The surface covered by this binder was a patch of strands and neighbouring loops, where hydrophobic side chains lay among several acidic ones. It belonged to the putative mRNA interferase YoeB from Rhodanobacteraceae, and the binder was an antibody Fv.

The target sequence: MARSVKFTDEAWKDYQDWAEDKKTLKKINSLIKDAQRTPNEGLGNPHELSGDLAGFWSRSINKKDRLVYAFDDLCIDVVSCKFHYGDH

The starting design: VH: EVQLVQSGAEVKKPGASVKVSCKASGYTFTDQRIHWVRQAPGQGLEWIGYINPRDGKTTYRRKFQGRVTMTADTSTSTVYMELSSLRSEDTAVYYCARAGPPSLPGMPLGYWGQGTLVTVSS VL: DVQVTQSPSSLSASVGDRVTITCRSSQSVPEVFGYNLFSWYLHKPGKAPQLLIYEASNRLSGVPDRFSGSGSGTDFTLTISSLQPEDFATYYCQQREGWTYTFGQGTKVEIK

The two are predicted to dock like this:
């Protein structure tokens, strides 16, 4: 069973900002779908972040932008899907 | 549902070691760290450290560094905590714990084992 | 190293009383993506600790409305608006930094 997906308000604004970049939005959607099944491995070179961001995971959208999320058995919480300093 | 089931009570002499087990079920074992927390009689809760079952990485509170060893067996979904060179002040109930419940980015310790009493006496 | 000081260490109260417990952290509690890394637990003898409040003010599902949490930065408060017989327990606050968890010393709430 795939996990549900939740966006923070800021992550949802990031997602909407991609609306006119269909290629990037498609990549983001594929990363989210993959994370729903296997949140700690798979597409986009997933790895756990450290320091104050411990507990969050990052996947590469492109050279600059990252999908940042937390997960448990039921849910993926997307907190960012655009470049932010320090989340690599 | 997430469950953490611990091994039974232990009685040890000073200088000995104890190994407490924590068997996890109801989730993908390698997805979540297992933390250990203890409570000595008349004392508060004290965080000991964690193990990440995915890669075996551990972090221990400085007070316990050198005396505690945590291991994970992915084939049985079980974490072990071994505390060596036991002293009377190590008498406590030892709990394993996991972050959650779901969708909580703050990662509180929401899932707990039933506790294991370790008694260190002469 | 972060220290979390909880007060009072114990208190005696009657059923129906309003109870207030405070914690002060030696350093500002992190907020990560708007989420406070601060929680409250209840602990009764012979039972595992129970999570009550997460993200400083959010009640876990099933926790009665009489429990409320507030605070940010260095100062946090747990309030029980009308103490019930089942609320006699020891309460702990807890701060997270990375994957390190630091508990306050605890507040034992006893029946008067």
């Amino acid at each position: 069973m795939a996990r549900s997906v939740k966006f923070t308000d800021e992550a949802w604004k990031d997602y909407q900002d991609w609306a006119e970049d269909k290629k990037t939005l498609k990549k983001i959607n594929s990363l989210i779908k993959d994370a729903q099944r296997t949140p700690n491995e798979g597409l986009g070179n997933p790895h756990e972040l450290s320091g104050d961001l411990a507990g969050f995971w990052s996947r590469s959208i492109n050279k600059k932008d990252r999908l940042v999320y937390a997960f448990d058995d039921l849910c993926i919480d997307v907190v960012s899907c655009k470049f932010h300093y320090g989340d690599h | 549902e997430v469950q953490l089931v611990q091994s039974g009570a232990e009685v040890k002499k000073p200088g000995a070691s104890v190994k407490v087990s924590c068997k996890a079920s109801g989730y993908t074992f390698t997805d979540q760290r297992i933390h250990w927390v203890r409570q000595a009689p008349g004392q508060g809760l004290e965080w000991i450290g964690y193990i990440n079952p995915r890669d075996g990485k551990t972090t221990y509170r400085r007070k316990f560094q050198g005396r505690v060893t945590m291991t994970a067996d992915t084939s049985t979904s079980t974490v072990y905590m071994e505390l060596s060179s036991l002293r009377s002040e190590d008498t406590a109930v030892y709990y394993c714990a996991r972050a959650g419940p779901p969708s909580l980015p703050g990662m509180p310790l929401g899932y707990w084992g039933q506790g294991t009493l370790v008694t260190v006496s002469s | 190293d972060v220290q979390v000081t909880q007060s009072p260490s114990s208190l005696s109260a009657s059923v129906g009383d309003r109870v207030t417990i405070t914690c002060r952290s030696s350093q500002s509690v992190p907020e990560v993506f708007g989420y406070n890394l601060f929680s409250w637990y209840l602990h009764k003898p012979g039972k595992a600790p129970q999570l009550l409040i997460y993200e400083a003010s959010n009640r876990l599902s099933g926790v009665p409305d009489r429990f409320s949490g507030s605070g940010s930065g260095t100062d946090f408060t747990l309030t029980i608006s009308s103490l019930q017989p089942e609320d006699f327990a020891t309460y702990y606050c807890q701060q997270r930094e990375g994957w390190t968890y630091t508990f306050g010393q605890g507040t034992k709430v006893e029946i008067k």

Every structure and every change in binding here came from computation, not from measurement. Binder residues carry H: for the heavy chain or L: for the light chain, and target residues have no prefix. Numbering is sequential along each chain rather than by an antibody scheme. Each trial was built on the running best, initially the starting design.

## Trial 1: L:Val32

With L:valine 32 to asparagine, the binder was predicted to hold the target less tightly. The valine had rested against Asp52 and Phe56, while the asparagine could not be placed reliably. A polar amide was probably a poorer neighbour for the phenyl ring, and valine stayed.

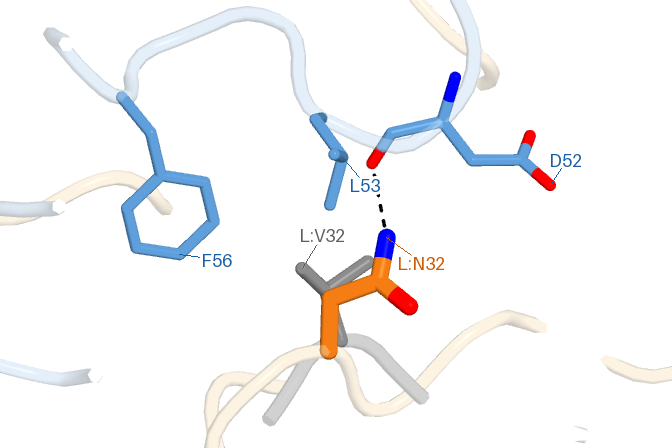
L:valine 32 to asparagine, with the old side chain gray, the new one orange, and target residues Asp52, Leu53 and Phe56 blue. The close-ups each come from a single predicted structure, whose polar contacts are dashed; the text counts only contacts that most of the models share.

## Trial 2: L:Tyr35 and L:Arg96

Pairing L:tyrosine 35 to histidine with L:arginine 96 to serine was a predicted loss for binding. The tyrosine had leaned on Thr8, and the arginine had hydrogen-bonded to the Ala54 backbone, a long reach for serine. Neither replacement had a clear position, and this trial could not divide the blame. Both were dropped.

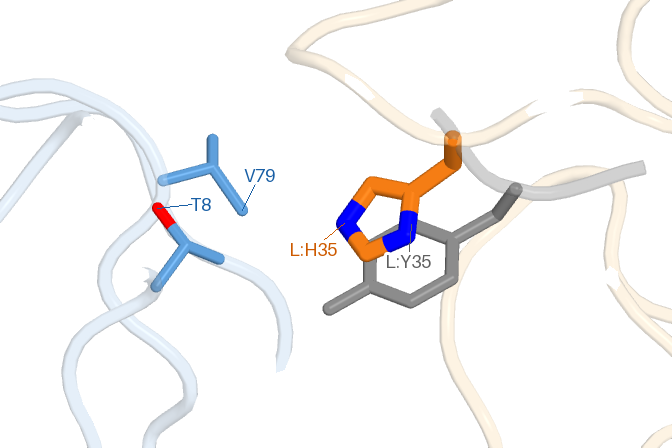
L:tyrosine 35 to histidine, beside target Thr8 and Val79.

## Trial 3: H:Tyr27 and L:Val32

After H:tyrosine 27 to lysine and L:valine 32 to aspartate, the modelled interface was far less stable. The tyrosine had only grazed Asp73, the valine had met Asp52 and Phe56, and both new placements were uncertain. An acid beside Asp52 could have added repulsion to lost packing, though the lysine may also have contributed. Neither was kept.

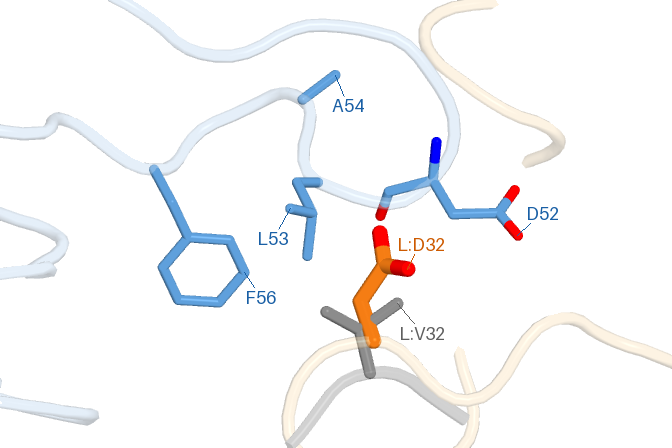
L:valine 32 to aspartate, laid onto the earlier design's pose, with target Asp52, Leu53, Ala54 and Phe56.

## Trial 4: H:Tyr27

Compared with the running best, H:tyrosine 27 to aspartate produced looser computed binding. The ring's glancing contact with Asp73 gave way to a side chain with no dependable position. So little contact hardly explained the loss, but the ring may have supported its own loop, or the two acids may have repelled. Tyrosine remained.

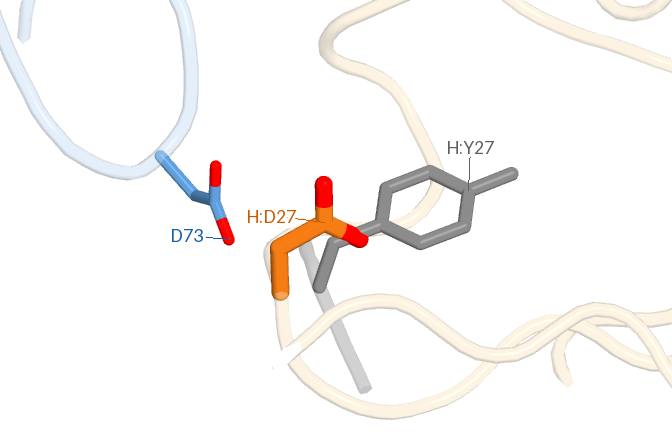
H:tyrosine 27 to aspartate, near target Asp73.

## Trial 5: H:Asn52

Next came H:asparagine 52 to histidine, which weakened predicted affinity. The asparagine had just brushed Glu48, and the histidine's position was unresolved. A bulkier ring may have fitted poorly, but the contacts did not settle the cause. The edit was set aside.

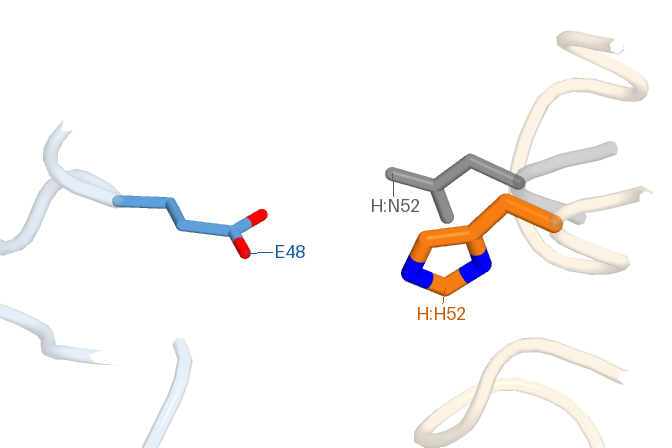
H:asparagine 52 to histidine, near target Glu48.

## Trial 6: H:Ser103 and H:Met107

With H:serine 103 to tryptophan and H:methionine 107 to leucine, the binder appeared to bind less tightly in the model. In the third heavy-chain loop, the serine had made a backbone hydrogen bond to Asp72 and the methionine had lain against Gly55. Neither newcomer could be located with confidence. Added bulk or branching might have disturbed the loop, and the pair was discarded.

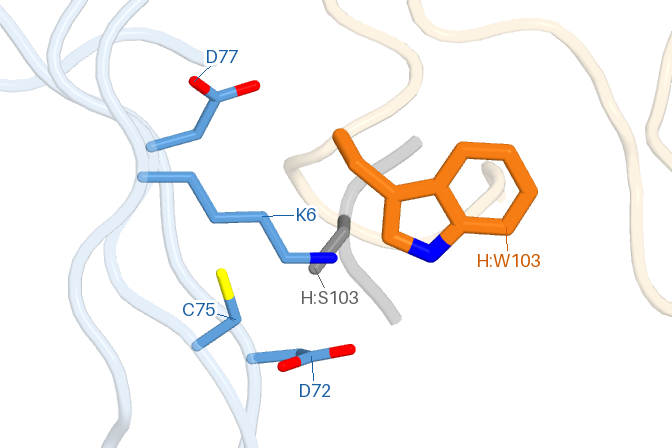
H:serine 103 to tryptophan, among target Lys6, Asp72, Cys75 and Asp77.

## Trial 7: H:Arg33

Changing H:arginine 33 to asparagine was a computed loss for binding. The arginine had formed a salt bridge with Glu48, whereas the asparagine had no well-defined placement. A short, neutral amide presumably lacked the charge and reach to replace it, so the starting design remained the running best.

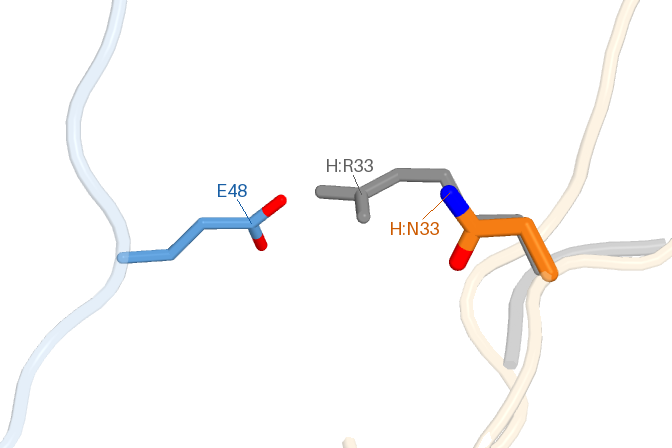
H:arginine 33 to asparagine, laid onto the earlier design's pose, with target Glu48.

## Trial 8: H:Pro105

After H:proline 105 to arginine, the interface was predicted to be more stable. The proline had sat against Phe56, but the arginine lay along Thr8 and formed a salt bridge with Asp77. Nearby, H:Pro102 gained packing against Ala70 and Phe71. A long, positive side chain apparently reached an acid that proline could not, and may have helped the loop settle. This became the running best.

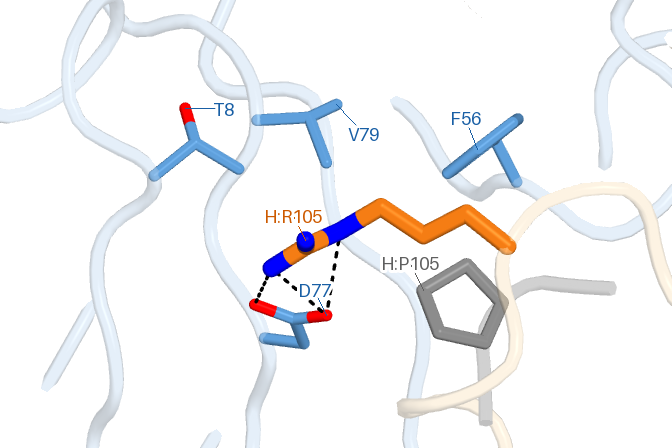
H:proline 105 to arginine, with target Thr8, Phe56, Asp77 and Val79.

## Trial 9: H:Ser103

Against the new running best, H:serine 103 to threonine produced roughly equivalent predicted binding. By then the serine only skimmed Asp77, and the threonine rested against Lys6. There seemed to be room for an extra methyl group but little reward for it, and serine was retained.

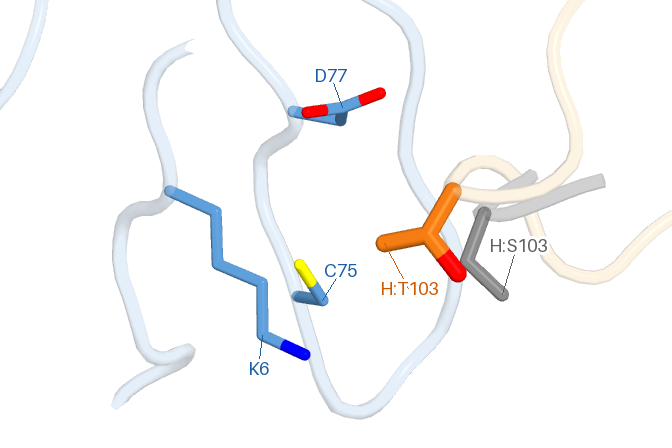
H:serine 103 to threonine, with target Lys6, Cys75 and Asp77.

## Trial 10: H:Arg33

The edit of H:arginine 33 to tyrosine lowered the expected affinity. The salt bridge to Glu48 was given up for a ring of uncertain position. Since a small neutral residue and a large one had both fallen short, the positive charge was probably what mattered. Arginine stayed.

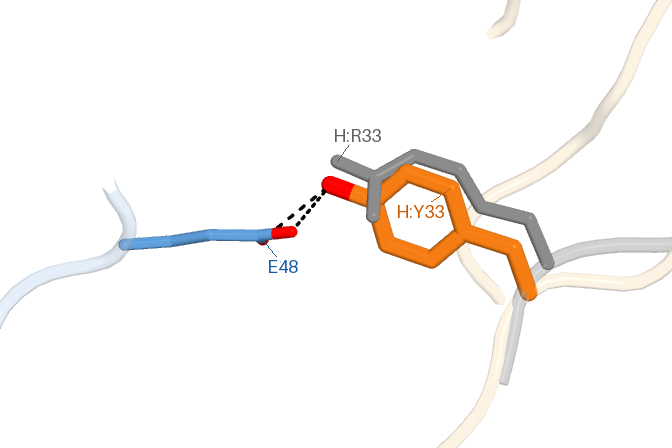
H:arginine 33 to tyrosine, beside target Glu48.

## Trial 11: H:Met107

With H:methionine 107 to arginine, the binder was predicted to grip the target more tightly. The methionine had packed against Gly55, which the arginine scarcely reached, so direct contacts did not explain the gain. Longer-range attraction to this acidic surface was one possibility. The edit was carried forward alongside H:Arg105.

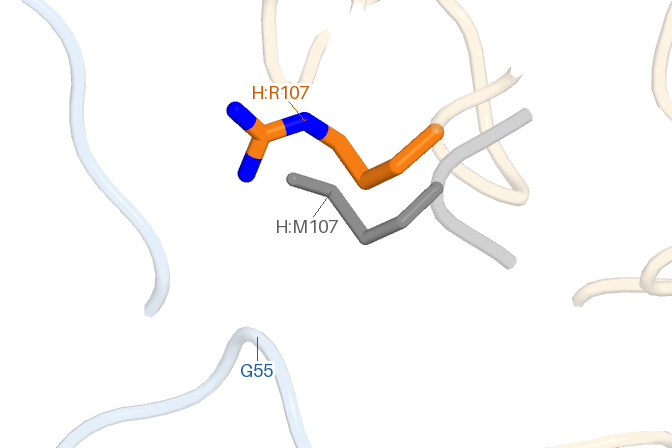
H:methionine 107 to arginine, near target Gly55.

## Trial 12: H:Gly26 and L:Glu31

Together, H:glycine 26 to lysine and L:glutamate 31 to lysine were a predicted gain for binding. The glycine had lightly touched Asp73, while neither the glutamate nor either lysine kept a lasting contact with the target. The more positive charge may have suited the target's acids from a distance, though neither edit could be credited alone. Both joined the running best.

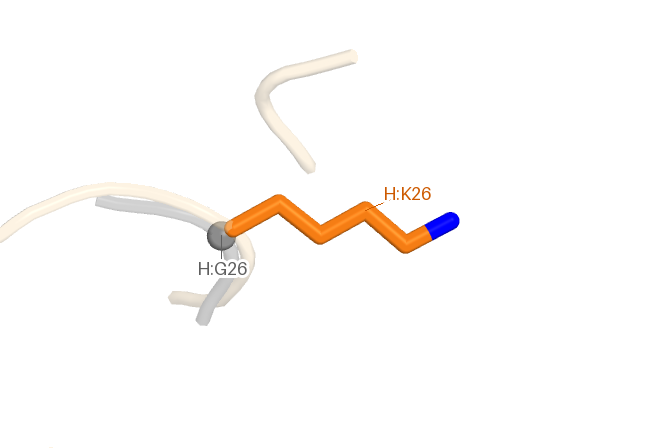
H:glycine 26 to lysine, with no target residue close enough to be drawn.

## Trial 13: L:Tyr35

After L:tyrosine 35 to histidine alone, the modelled interface was about as stable as before. The tyrosine by now lay against Phe56, and the histidine just grazed Thr8. Either ring seemed acceptable, which hinted that the loss in trial 2 came from replacing L:Arg96, although the surrounding design had since changed. Tyrosine was kept.

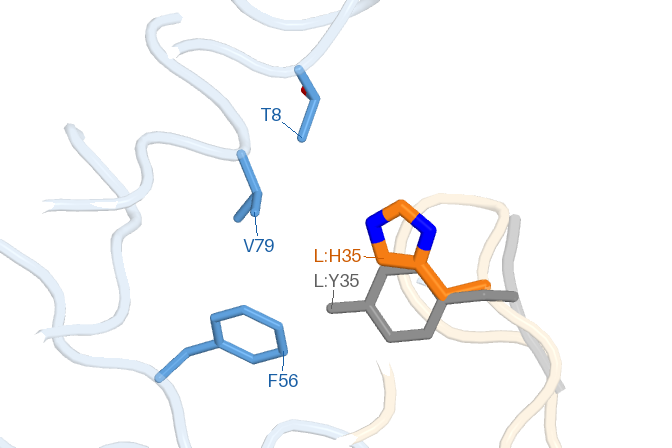
L:tyrosine 35 to histidine, with target Thr8, Phe56 and Val79.

## Trial 14: L:Arg96

Relative to the running best, L:arginine 96 to leucine produced much looser computed binding. The arginine had hydrogen-bonded to the Ala54 backbone, and the leucine, whose side chain has no donor, held no steady contact. H:Arg107 picked up a bond to that backbone, evidently without making up the difference. The bond from L:Arg96, its charge or both seemed important, and the edit was rejected.

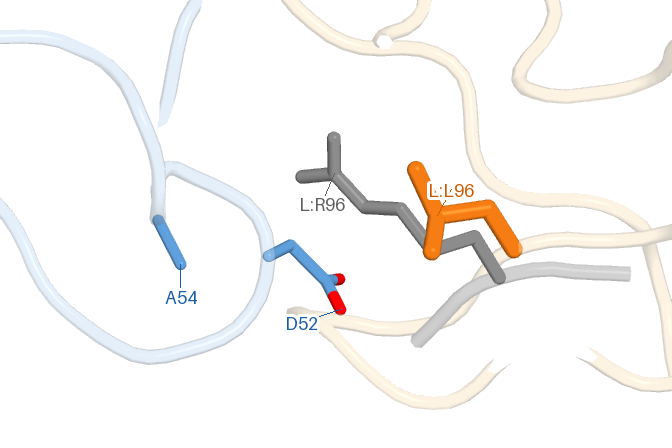
L:arginine 96 to leucine, with target Asp52 and Ala54.

## Trial 15: H:Asp31 and H:Arg33

Combining H:aspartate 31 to methionine with H:arginine 33 to phenylalanine sharply weakened predicted affinity. The aspartate had hydrogen-bonded to Asn40 and packed against Phe71, despite the like charge of Asp73 nearby, and the arginine had paired with Glu48. Neither hydrophobic replacement could be positioned reliably. Lost polar contacts probably outweighed any relief from repulsion, though each edit's share was unknown. Neither was adopted.

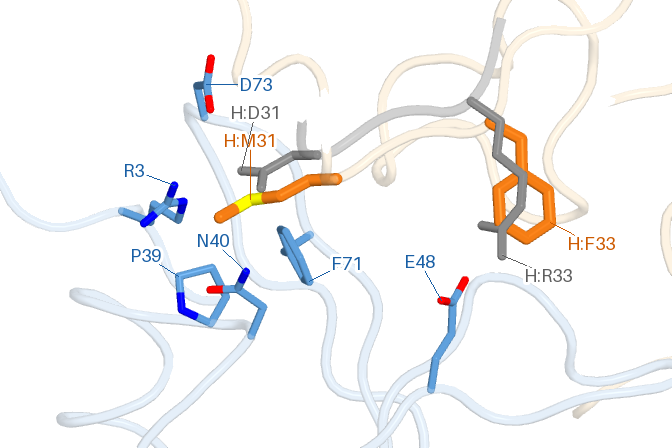
H:aspartate 31 to methionine and H:arginine 33 to phenylalanine, with target Arg3, Pro39, Asn40, Glu48, Phe71 and Asp73.

## The overall best

The best design was the one from trial 12, carrying H:Lys26, H:Arg105, H:Arg107 and L:Lys31. It was predicted to bind far better than the start, with moderate confidence in the modelled interface.

Its sequence: VH: EVQLVQSGAEVKKPGASVKVSCKASKYTFTDQRIHWVRQAPGQGLEWIGYINPRDGKTTYRRKFQGRVTMTADTSTSTVYMELSSLRSEDTAVYYCARAGPPSLRGRPLGYWGQGTLVTVSS VL: DVQVTQSPSSLSASVGDRVTITCRSSQSVPKVFGYNLFSWYLHKPGKAPQLLIYEASNRLSGVPDRFSGSGSGTDFTLTISSLQPEDFATYYCQQREGWTYTFGQGTKVEIK

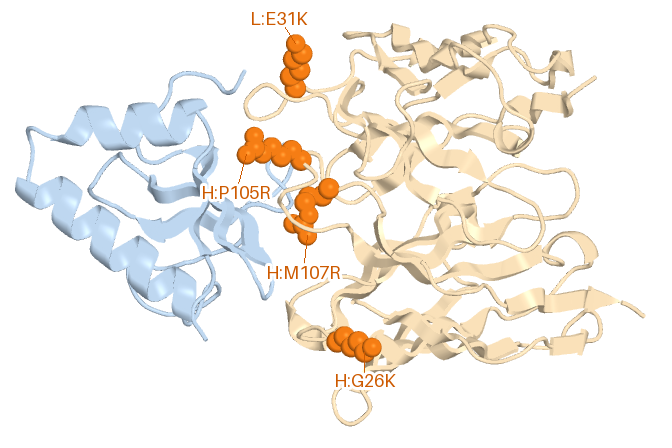
The whole final complex, with the target pale blue, the binder pale orange, and side chains that differ from the start as orange spheres.

What, then, did this target want from a binder? The predictions favored long, positive side chains with specific partners: H:Arg33 for Glu48, H:Arg105 for Asp77 and L:Arg96 for the Ala54 backbone. They also favored H:Arg107 and the pair of H:Lys26 and L:Lys31, perhaps through overall charge.

Packing in the model came from L:Val32 against Asp52 and Phe56, from L:Phe33 among Leu53, Phe56, Val68 and Val79, from L:Trp99 over Ala54 and Gly55, and from H:Pro102 along Ala70 to Asp72. H:Asp31 and H:Arg54 hydrogen-bonded to Asn40, and H:Thr28 to Asp73. Of these, only L:Val32 was edited alone, and there the nonpolar side chain was preferred.

The predictions tolerated threonine in place of H:Ser103 and histidine in place of L:Tyr35. They argued against neutral replacements for H:Arg33 or L:Arg96, polar ones for L:Val32, histidine for H:Asn52, and new acids close to the target's own.